Nanobody substitutions against a bacterial N-acetyltransferase

A tyrosine set among acidic side chains on a helix is the landmark of this site on an N-acetyltransferase from Microbacteriaceae. The binder was a 117-residue nanobody. All structures and binding effects here came from calculation, with nothing measured at the bench.

Target sequence: MSTMIRNEPGQNRYTIALDDQVAGFADYRLEGSRIVFTRTEVDPRRRKAGLAGALVEYALDDVRTSSALTVVPQCTFVAHFIDAHPDYQELVDRG

Starting nanobody: DVQLVESGGGVVQPGGSLRLSCVASGYTSSIFIVGWYRQAPGKEREKVAHIYNDGKIVYADSAKGRFTISRDESKNTVYLQMNSLRPEDTAAYYCRAFTFRDADFYWGQGTLVTVSS

Predicted complex (target, then binder):
């Protein structure tokens, strides 16, 4: 059994897969030095269990460690996630 | 289900070192994310370091250069090596894991770290 979260830059999204089946994604758009998170969707049968949170946490961690991009949380889920986890606010403030 | 038990906390002088351990038991093969959070008195719980099942490691800025997370899969244990400790590192340290079987997060009960001169 495996869970895999990947950045798929060819499709401008992070995906989460359970047992090789895609269970959700976080879409983004690149604008110069900014990454704009536009949409987060997860399998509704699993949304209570934290899949979207794990996906967004991985995506924000990947932006922090693999880039100098500034996060724009256009998606309301990502915006709420950052509000609930203030140490990610620095990605919004990267300027 | 997964249970997490932290150990290795204690009292240490500034500049000292501690190694925290988090032993996982239960259905540990489903762990996707495991790592450390801390909560100082009067503050919000904050991330310290995480390790993902693909090997990605992430540190909070406050931990970079001083703390190292590592994993021993044969013992189902995740470590946090904390060096150059400062009084502001004083906190309860919690292990957290996300499992894909339950698609949810689990927390340990915490281990107390006190850094005082």
């Amino acid at each position: 059994m495996s869970t895999m979260i990947r950045n798929e830059p060819g499709q401008n999204r992070y995906t989460i897969a359970l047992d090789d089946q895609v269970a959700g994604f976080a879409d983004y758009r690149l604008e110069g030095s900014r990454i704009v998170f536009t949409r987060t969707e997860v399998d509704p049968r699993r949304r209570k269990a934290g899949l979207a949170g794990a996906l967004v946490e991985y995506a924000l961690d990947d932006v922090r460690t693999s880039s100098a991009l500034t996060v724009v949380p256009q998606c309301t889920f990502v915006a709420h996630f950052i509000d609930a986890h203030p140490d990610y606010q620095e990605l919004v403030d990267r300027g | 289900d997964v249970q997490l038990v932290e150990s290795g906390g204690g009292v240490v002088q500034p500049g000292g070192s501690l190694r925290l351990s988090c032993v996982a038991s239960g259905y540990t093969s489903s762990i996707f994310i495991v790592g450390w959070y801390r909560q100082a008195p009067g503050k919000e719980r904050e991330k310290v370091a995480h390790i993902y099942n693909d090997g990605k490691i992430v540190y909070a800025d406050s931990a970079k250069g001083r703390f190292t997370i590592s994993r021993d899969e044969s013992k189902n244990t995740v470590y946090l090596q904390m060096n150059s400790l400062r009084p502001e590192d004083t906190a309860a340290y919690y292990c957290r894991a996300f499992t894909f079987r339950d698609a949810d997060f689990y927390w340990g009960q915490g281990t107390l770290v006190t850094v005082s001169s």

Numbering runs sequentially along each chain, without an antibody scheme, and every substitution is in the binder. The tyrosine is target Y58, flanked by E57, D61 and D62. At the start, the binder's CDR2 lay against this cluster, while CDR3 covered target G50, L51 and A54 and reached the N-terminus. Each variant was compared with its parent, the best design up to that point.

Provided Y52N/F98Y was present, the binder's predicted hold on the target loosened sharply. In CDR2, Y52 had rested on target Y58 and D61 and hydrogen-bonded to D61, while F98 in CDR3 had covered target G50, L51 and A54. Asparagine removed one ring and tyrosine added a hydroxyl to the other, but no reliable pose emerged to tell their effects apart.

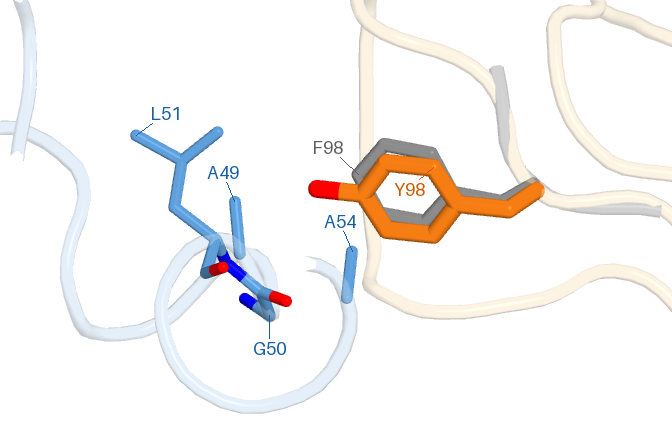
F98Y near target G50, L51 and A54, overlaid on the parent's pose, with the old side chain gray, the new one orange and target residues blue. The close-ups each come from a single predicted structure, whose polar contacts are dashed; the text goes by what most predictions agree on, which may be fewer bonds.

The way I read the prediction, D54F/I57V/F100Y was a loss for binding. In CDR2, D54 had hydrogen-bonded to target Y58, which phenylalanine cannot do, and I57 had only grazed target T65. F100 in CDR3 had lain over target M1, S2 and T3. The variant could not be placed with confidence, so the lost bond is only one suspect.

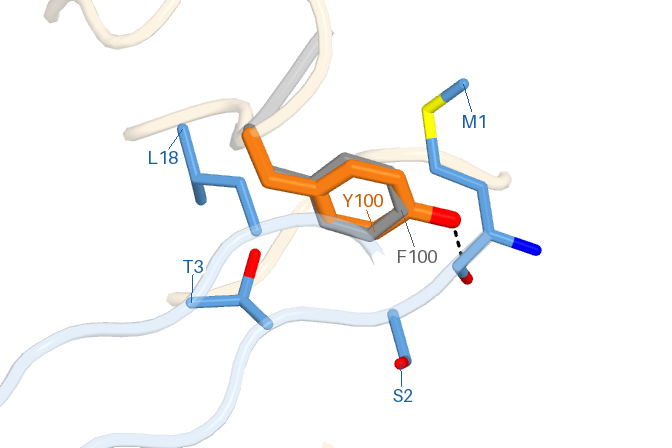
F100Y with target M1, S2, T3 and L18.

The Y52V/N53Y variant was predicted to lose much of its affinity. Valine offered neither the ring nor the hydroxyl that Y52 had brought to target Y58 and D61. Next door, a bulky tyrosine replaced the asparagine that had bonded to the backbone of target T3. Either could have mattered, and the pose was too uncertain to say.

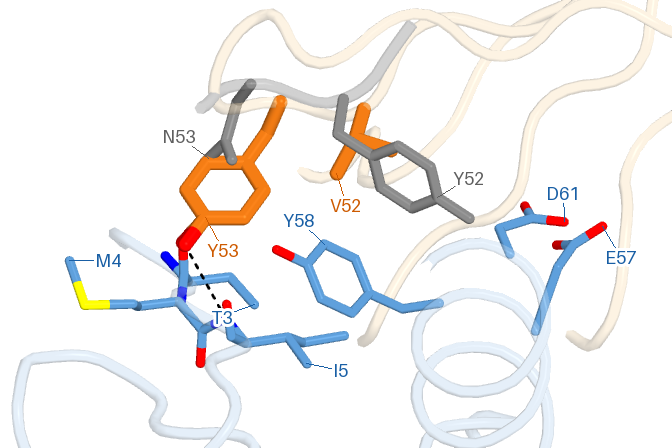
Y52V/N53Y with target T3, Y58 and D61.

With K56M/F100V, the modelled binder bound far more avidly, and this became the parent. K56 in CDR2 had lain along target Y58 and formed a salt bridge with D62. Methionine gave up the charge but contacted target Y58, D61 and D62, and binder D54 now also leaned on Y58. V100 left the N-terminus and just brushed target L18. Nonpolar cover around the tyrosine may have been worth more than the salt bridge, though neither substitution was tested alone.

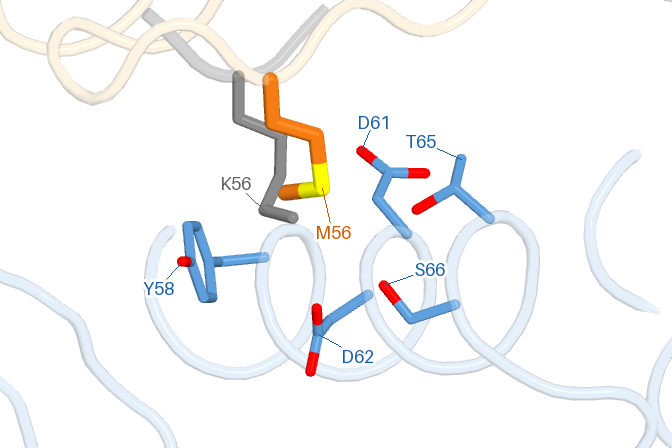
K56M with target Y58, D61 and D62.

Once H50Y was present, the computed grip loosened greatly. H50 in CDR2 had sat against target E57 and hydrogen-bonded to D61. Tyrosine bonded to target D61 and Y88 but left E57. Salt bridges from binder K47 to target D61 and binder R96 to target E57 disappeared, as did the contact of binder F105 with target A54. I suspect the longer side chain fitted poorly among the acids and disturbed its neighbours.

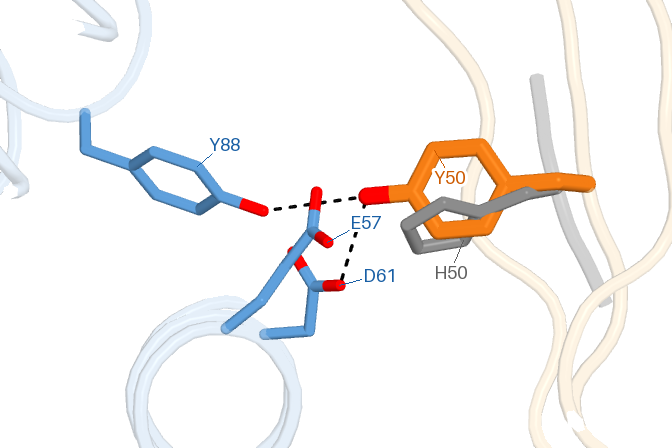
H50Y with target E57, D61 and Y88.

As I see it, S29R/H50K/Y52R was a heavy predicted loss. S29 in CDR1 had no steady contact, but H50 and Y52 both bonded to target D61, and Y52 also reached the backbone of target E57 and Y58. No dependable pose remained. Positive charge looks apt for an acidic helix, yet here it apparently could not replace two fitted rings.

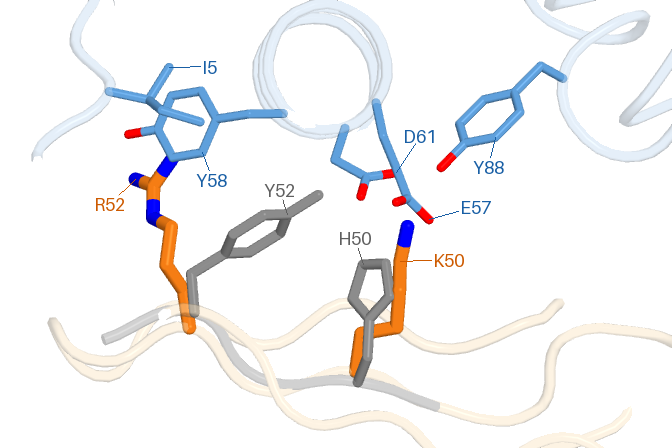
H50K and Y52R near target E57, Y58 and D61, overlaid on the parent's pose.

The F32L/F98W/F105L variant was expected to lose a great deal of affinity. F32 in CDR1 had touched target M4, I5 and Y58, while F98 and F105 in CDR3 shared target G50 and A54. All three stayed hydrophobic, with two shrinking and one growing, so shape was a plausible problem. Without a trustworthy pose I could not locate it.

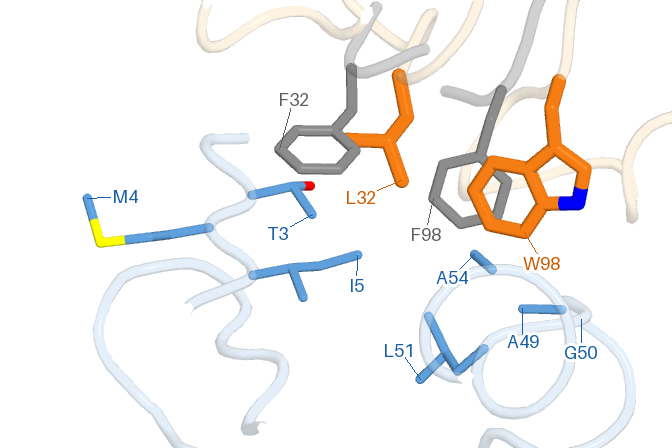
F32L and F98W with target M4, I5, G50 and A54.

With V58E/A103W, the binder was predicted to bind much less avidly. Binder V58 in CDR2 had rested on target D61, so glutamate would bring like charges together. A103 in CDR3 had lightly touched target G50 and L51, where tryptophan might not fit. Both explanations remain guesses, since the complex was poorly defined.

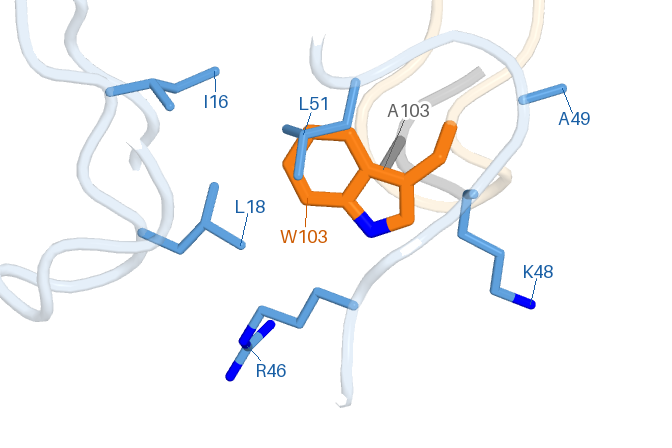
A103W with target K48, A49 and L51.

Provided F105Y was present, the predicted hold tightened, and the substitution was carried forward. The ring left target G50 and A54 and only skimmed E57. Binder N53 regained its bond to the target T3 backbone, and binder V100 and A103 settled against target L18 and K48, respectively. A hydroxyl may suit the edge of an acidic patch, but the contacts hardly explain the gain, especially as the same two salt bridges broke as with H50Y.

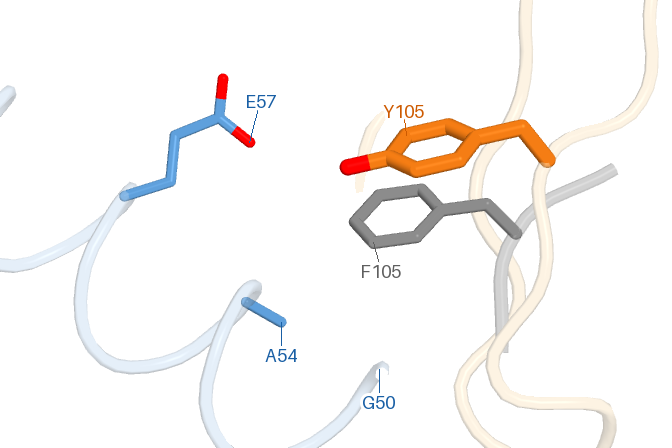
F105Y with target G50, A54 and E57.

To my eye, F32V/I33V/V58N was a computed gain for binding, and it became the parent. The pose shifted. In CDR1, V32 touched target M4 and I5, where phenylalanine had spanned T3, I5, A54 and Y58, and V33 lost a faint contact with target E57. Binder N58 stayed against target D61 and added hydrogen bonds to its backbone and to T65. Binder M56 and I57 also engaged T65, and binder K47 switched its salt bridge from E57 to D61. The neutral amide plausibly helped, though the smaller CDR1 side chains may have too.

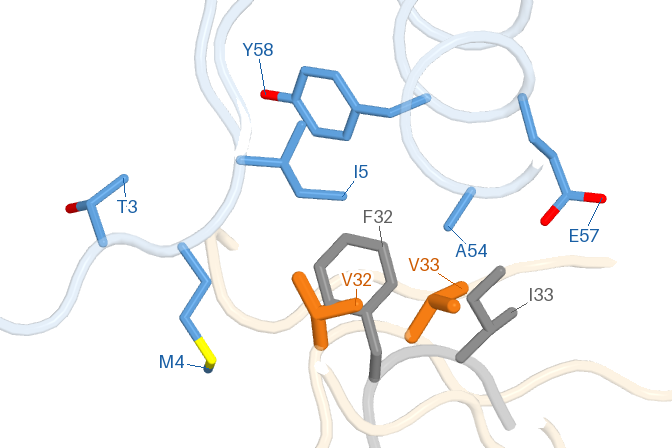
F32V and I33V with target M4, I5, E57 and Y58.

The I31L/Y52P/F98Y variant lost affinity steeply in the prediction and had no settled pose. I31 in CDR1 had been marginal, just reaching target M4, and F98 had covered target G50, L51 and A54. Proline removed the contacts of Y52 with target Y58 and D61 and could also have distorted CDR2. F98Y had again come with a change at 52, leaving its own effect unknown.

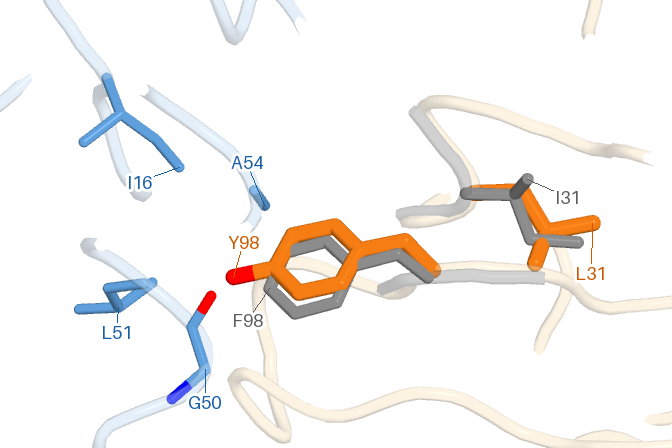
I31L and F98Y near target I16, G50, L51 and A54, overlaid on the parent's pose.

With H50K/D54M, the modelled binder bound less avidly. K50 formed salt bridges with target E57 and D61 and a hydrogen bond to Y88, while M54 traded the hydrogen bond to target Y58 for contact with M4, I5 and Y58. However, the pose moved, binder K47 lost its bridge to D61, and binder V32 slid from target M4 and I5 to T3. The new lysine may have competed with K47, or the bond from D54 may have been missed.

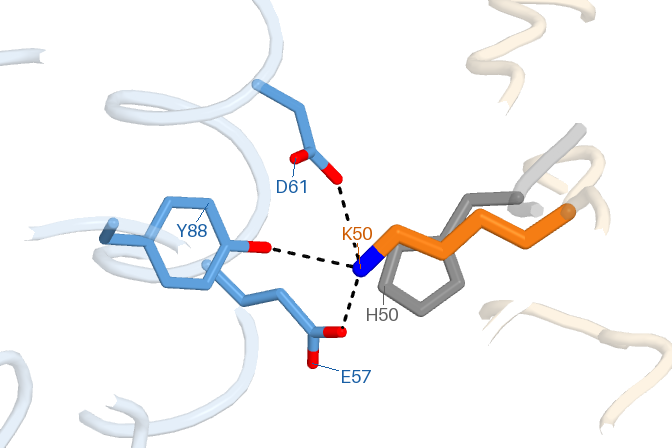
H50K with target E57, D61 and Y88.

When M56N/V100F was present, the predicted hold loosened. M56 had stretched across target Y58, D61, D62 and T65, whereas asparagine made only a hydrogen bond to Y58. F100 spread beyond valine's patch of target M4, I16 and L18, leaving M4 but adding T3, A23, R46 and L51. Those extra contacts did not save the variant, which fits a preference for methionine at 56, a small residue at 100, or both.

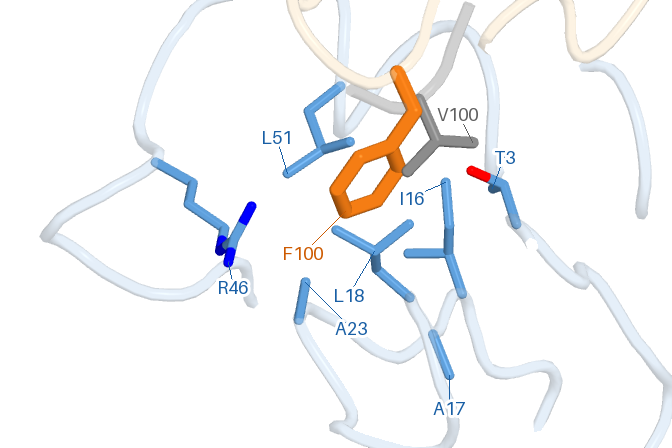
V100F with target T3, I16, L18 and L51.

The way I see it, Y52L was a large predicted loss, and no credible pose survived. This variant isolated the position. Leucine is hydrophobic, but it lacks the flat ring that lay against target Y58 and D61 and the hydroxyl that bonded to D61. Losing that combination could account for much of the damage in the earlier variants that replaced Y52.

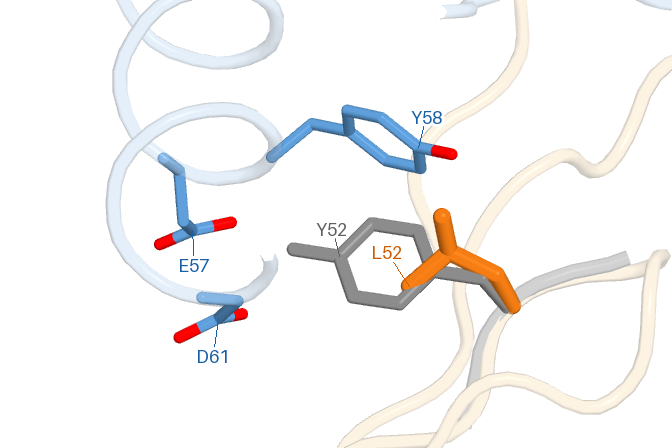
Y52L near target E57, Y58 and D61, overlaid on the parent's pose.

The Y52N/N53Y/R96K variant was computed to lose affinity severely. N53 had only grazed target S2 and M4, and lysine kept the charge with which R96 in CDR3 had paired with target E57. The pose was unresolved, but I would look first to the missing Y52 ring, since asparagine is polar without its reach or surface.

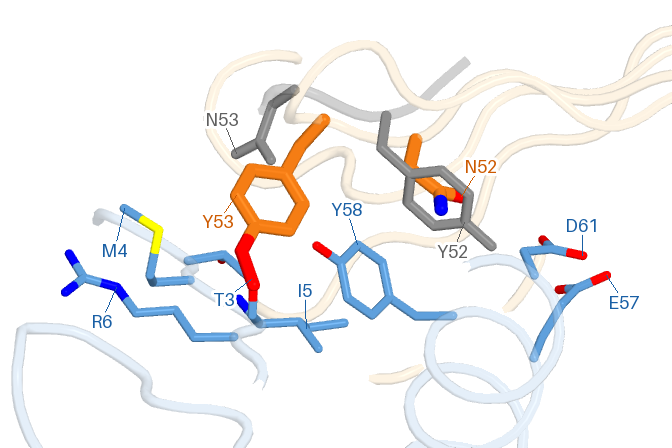
Y52N and N53Y with target M4, E57, Y58 and D61.

With V32L/Y52E/A103D, the binder was expected to bind far less avidly. V32 had contacted target M4 and I5, and A103 target K48 and L51. Aspartate might pair with that lysine but would suit the leucine poorly, and glutamate at 52 would face target D61 with like charge. No convincing pose was available to check either idea.

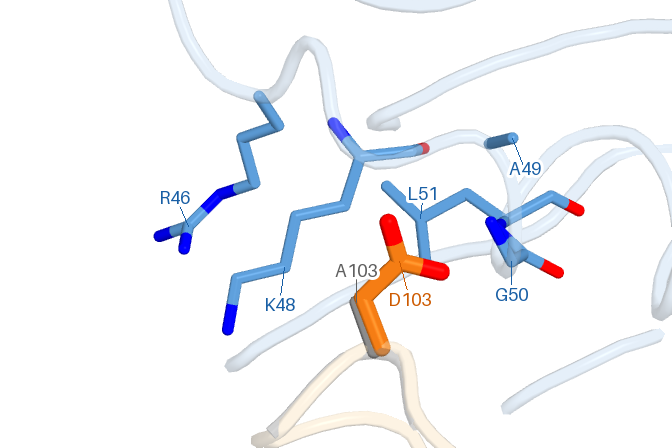
A103D near target K48 and L51, overlaid on the parent's pose.

Provided N58Q/F98G was present, the predicted hold tightened, and both substitutions were kept. Binder Q58 gave up asparagine's hydrogen bonds and lay against target D61 and R64. G98 made no steady contact where phenylalanine had covered target G50, L51 and A54. The pose shifted, and binder Y52 regained bonds to the backbone of target E57 and Y58. Removing the ring may have let CDR2 seat better, but glutamine could equally deserve the credit.

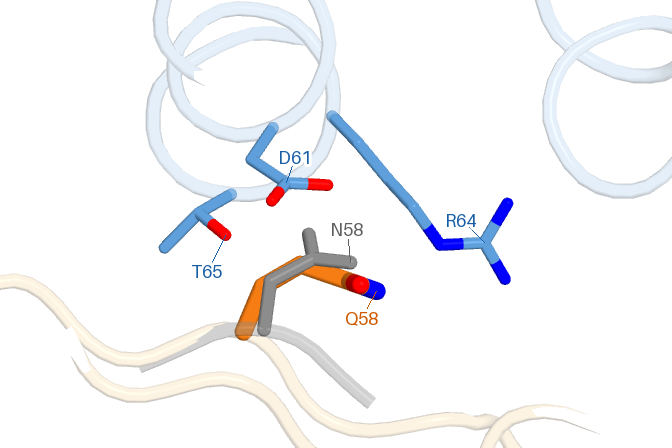
N58Q with target D61, R64 and T65.

That variant was the overall best, with a confidently modelled interface and predicted binding far better than the start. It carried F32V/I33V/K56M/V58Q/F98G/F100V/F105Y.

Final nanobody: DVQLVESGGGVVQPGGSLRLSCVASGYTSSIVVVGWYRQAPGKEREKVAHIYNDGMIQYADSAKGRFTISRDESKNTVYLQMNSLRPEDTAAYYCRAGTVRDADYYWGQGTLVTVSS

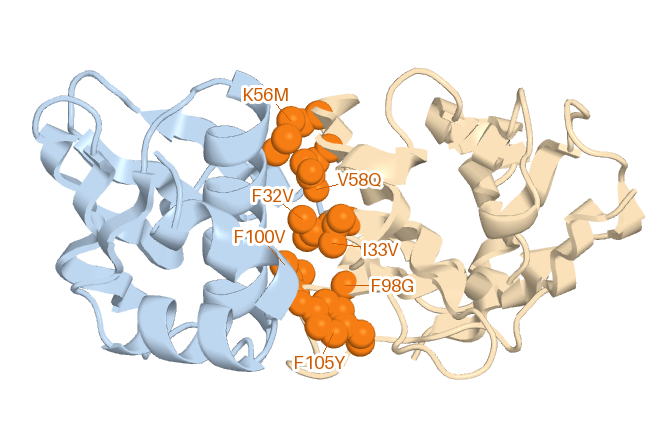
The final complex, with the target pale blue, the binder pale orange and side chains that differ from the start as orange spheres.

The predictions favor a binder centred on target E57, Y58 and D61. Above all they favor tyrosine at binder 52, since every variant replacing it fared far worse. Around it they favor H50 against E57 and D61, D54 bonding to Y58, a long nonpolar M56 over Y58, and a neutral amide at binder 58 beside D61. In the final model, binder K47 paired with target D61 and D87, binder R96 paired with E57, and binder Y105 hydrogen-bonded to E57 and H85.

Away from the acids, the favored designs had small side chains at binder 32, 98 and 100, although those changes were never isolated. The predictions argue against tyrosine at binder 50 and, less directly, against new acids facing target D61 or added bulk at binder 98, 100 and 103. They gave no support to adding positive charge simply because the helix is acidic.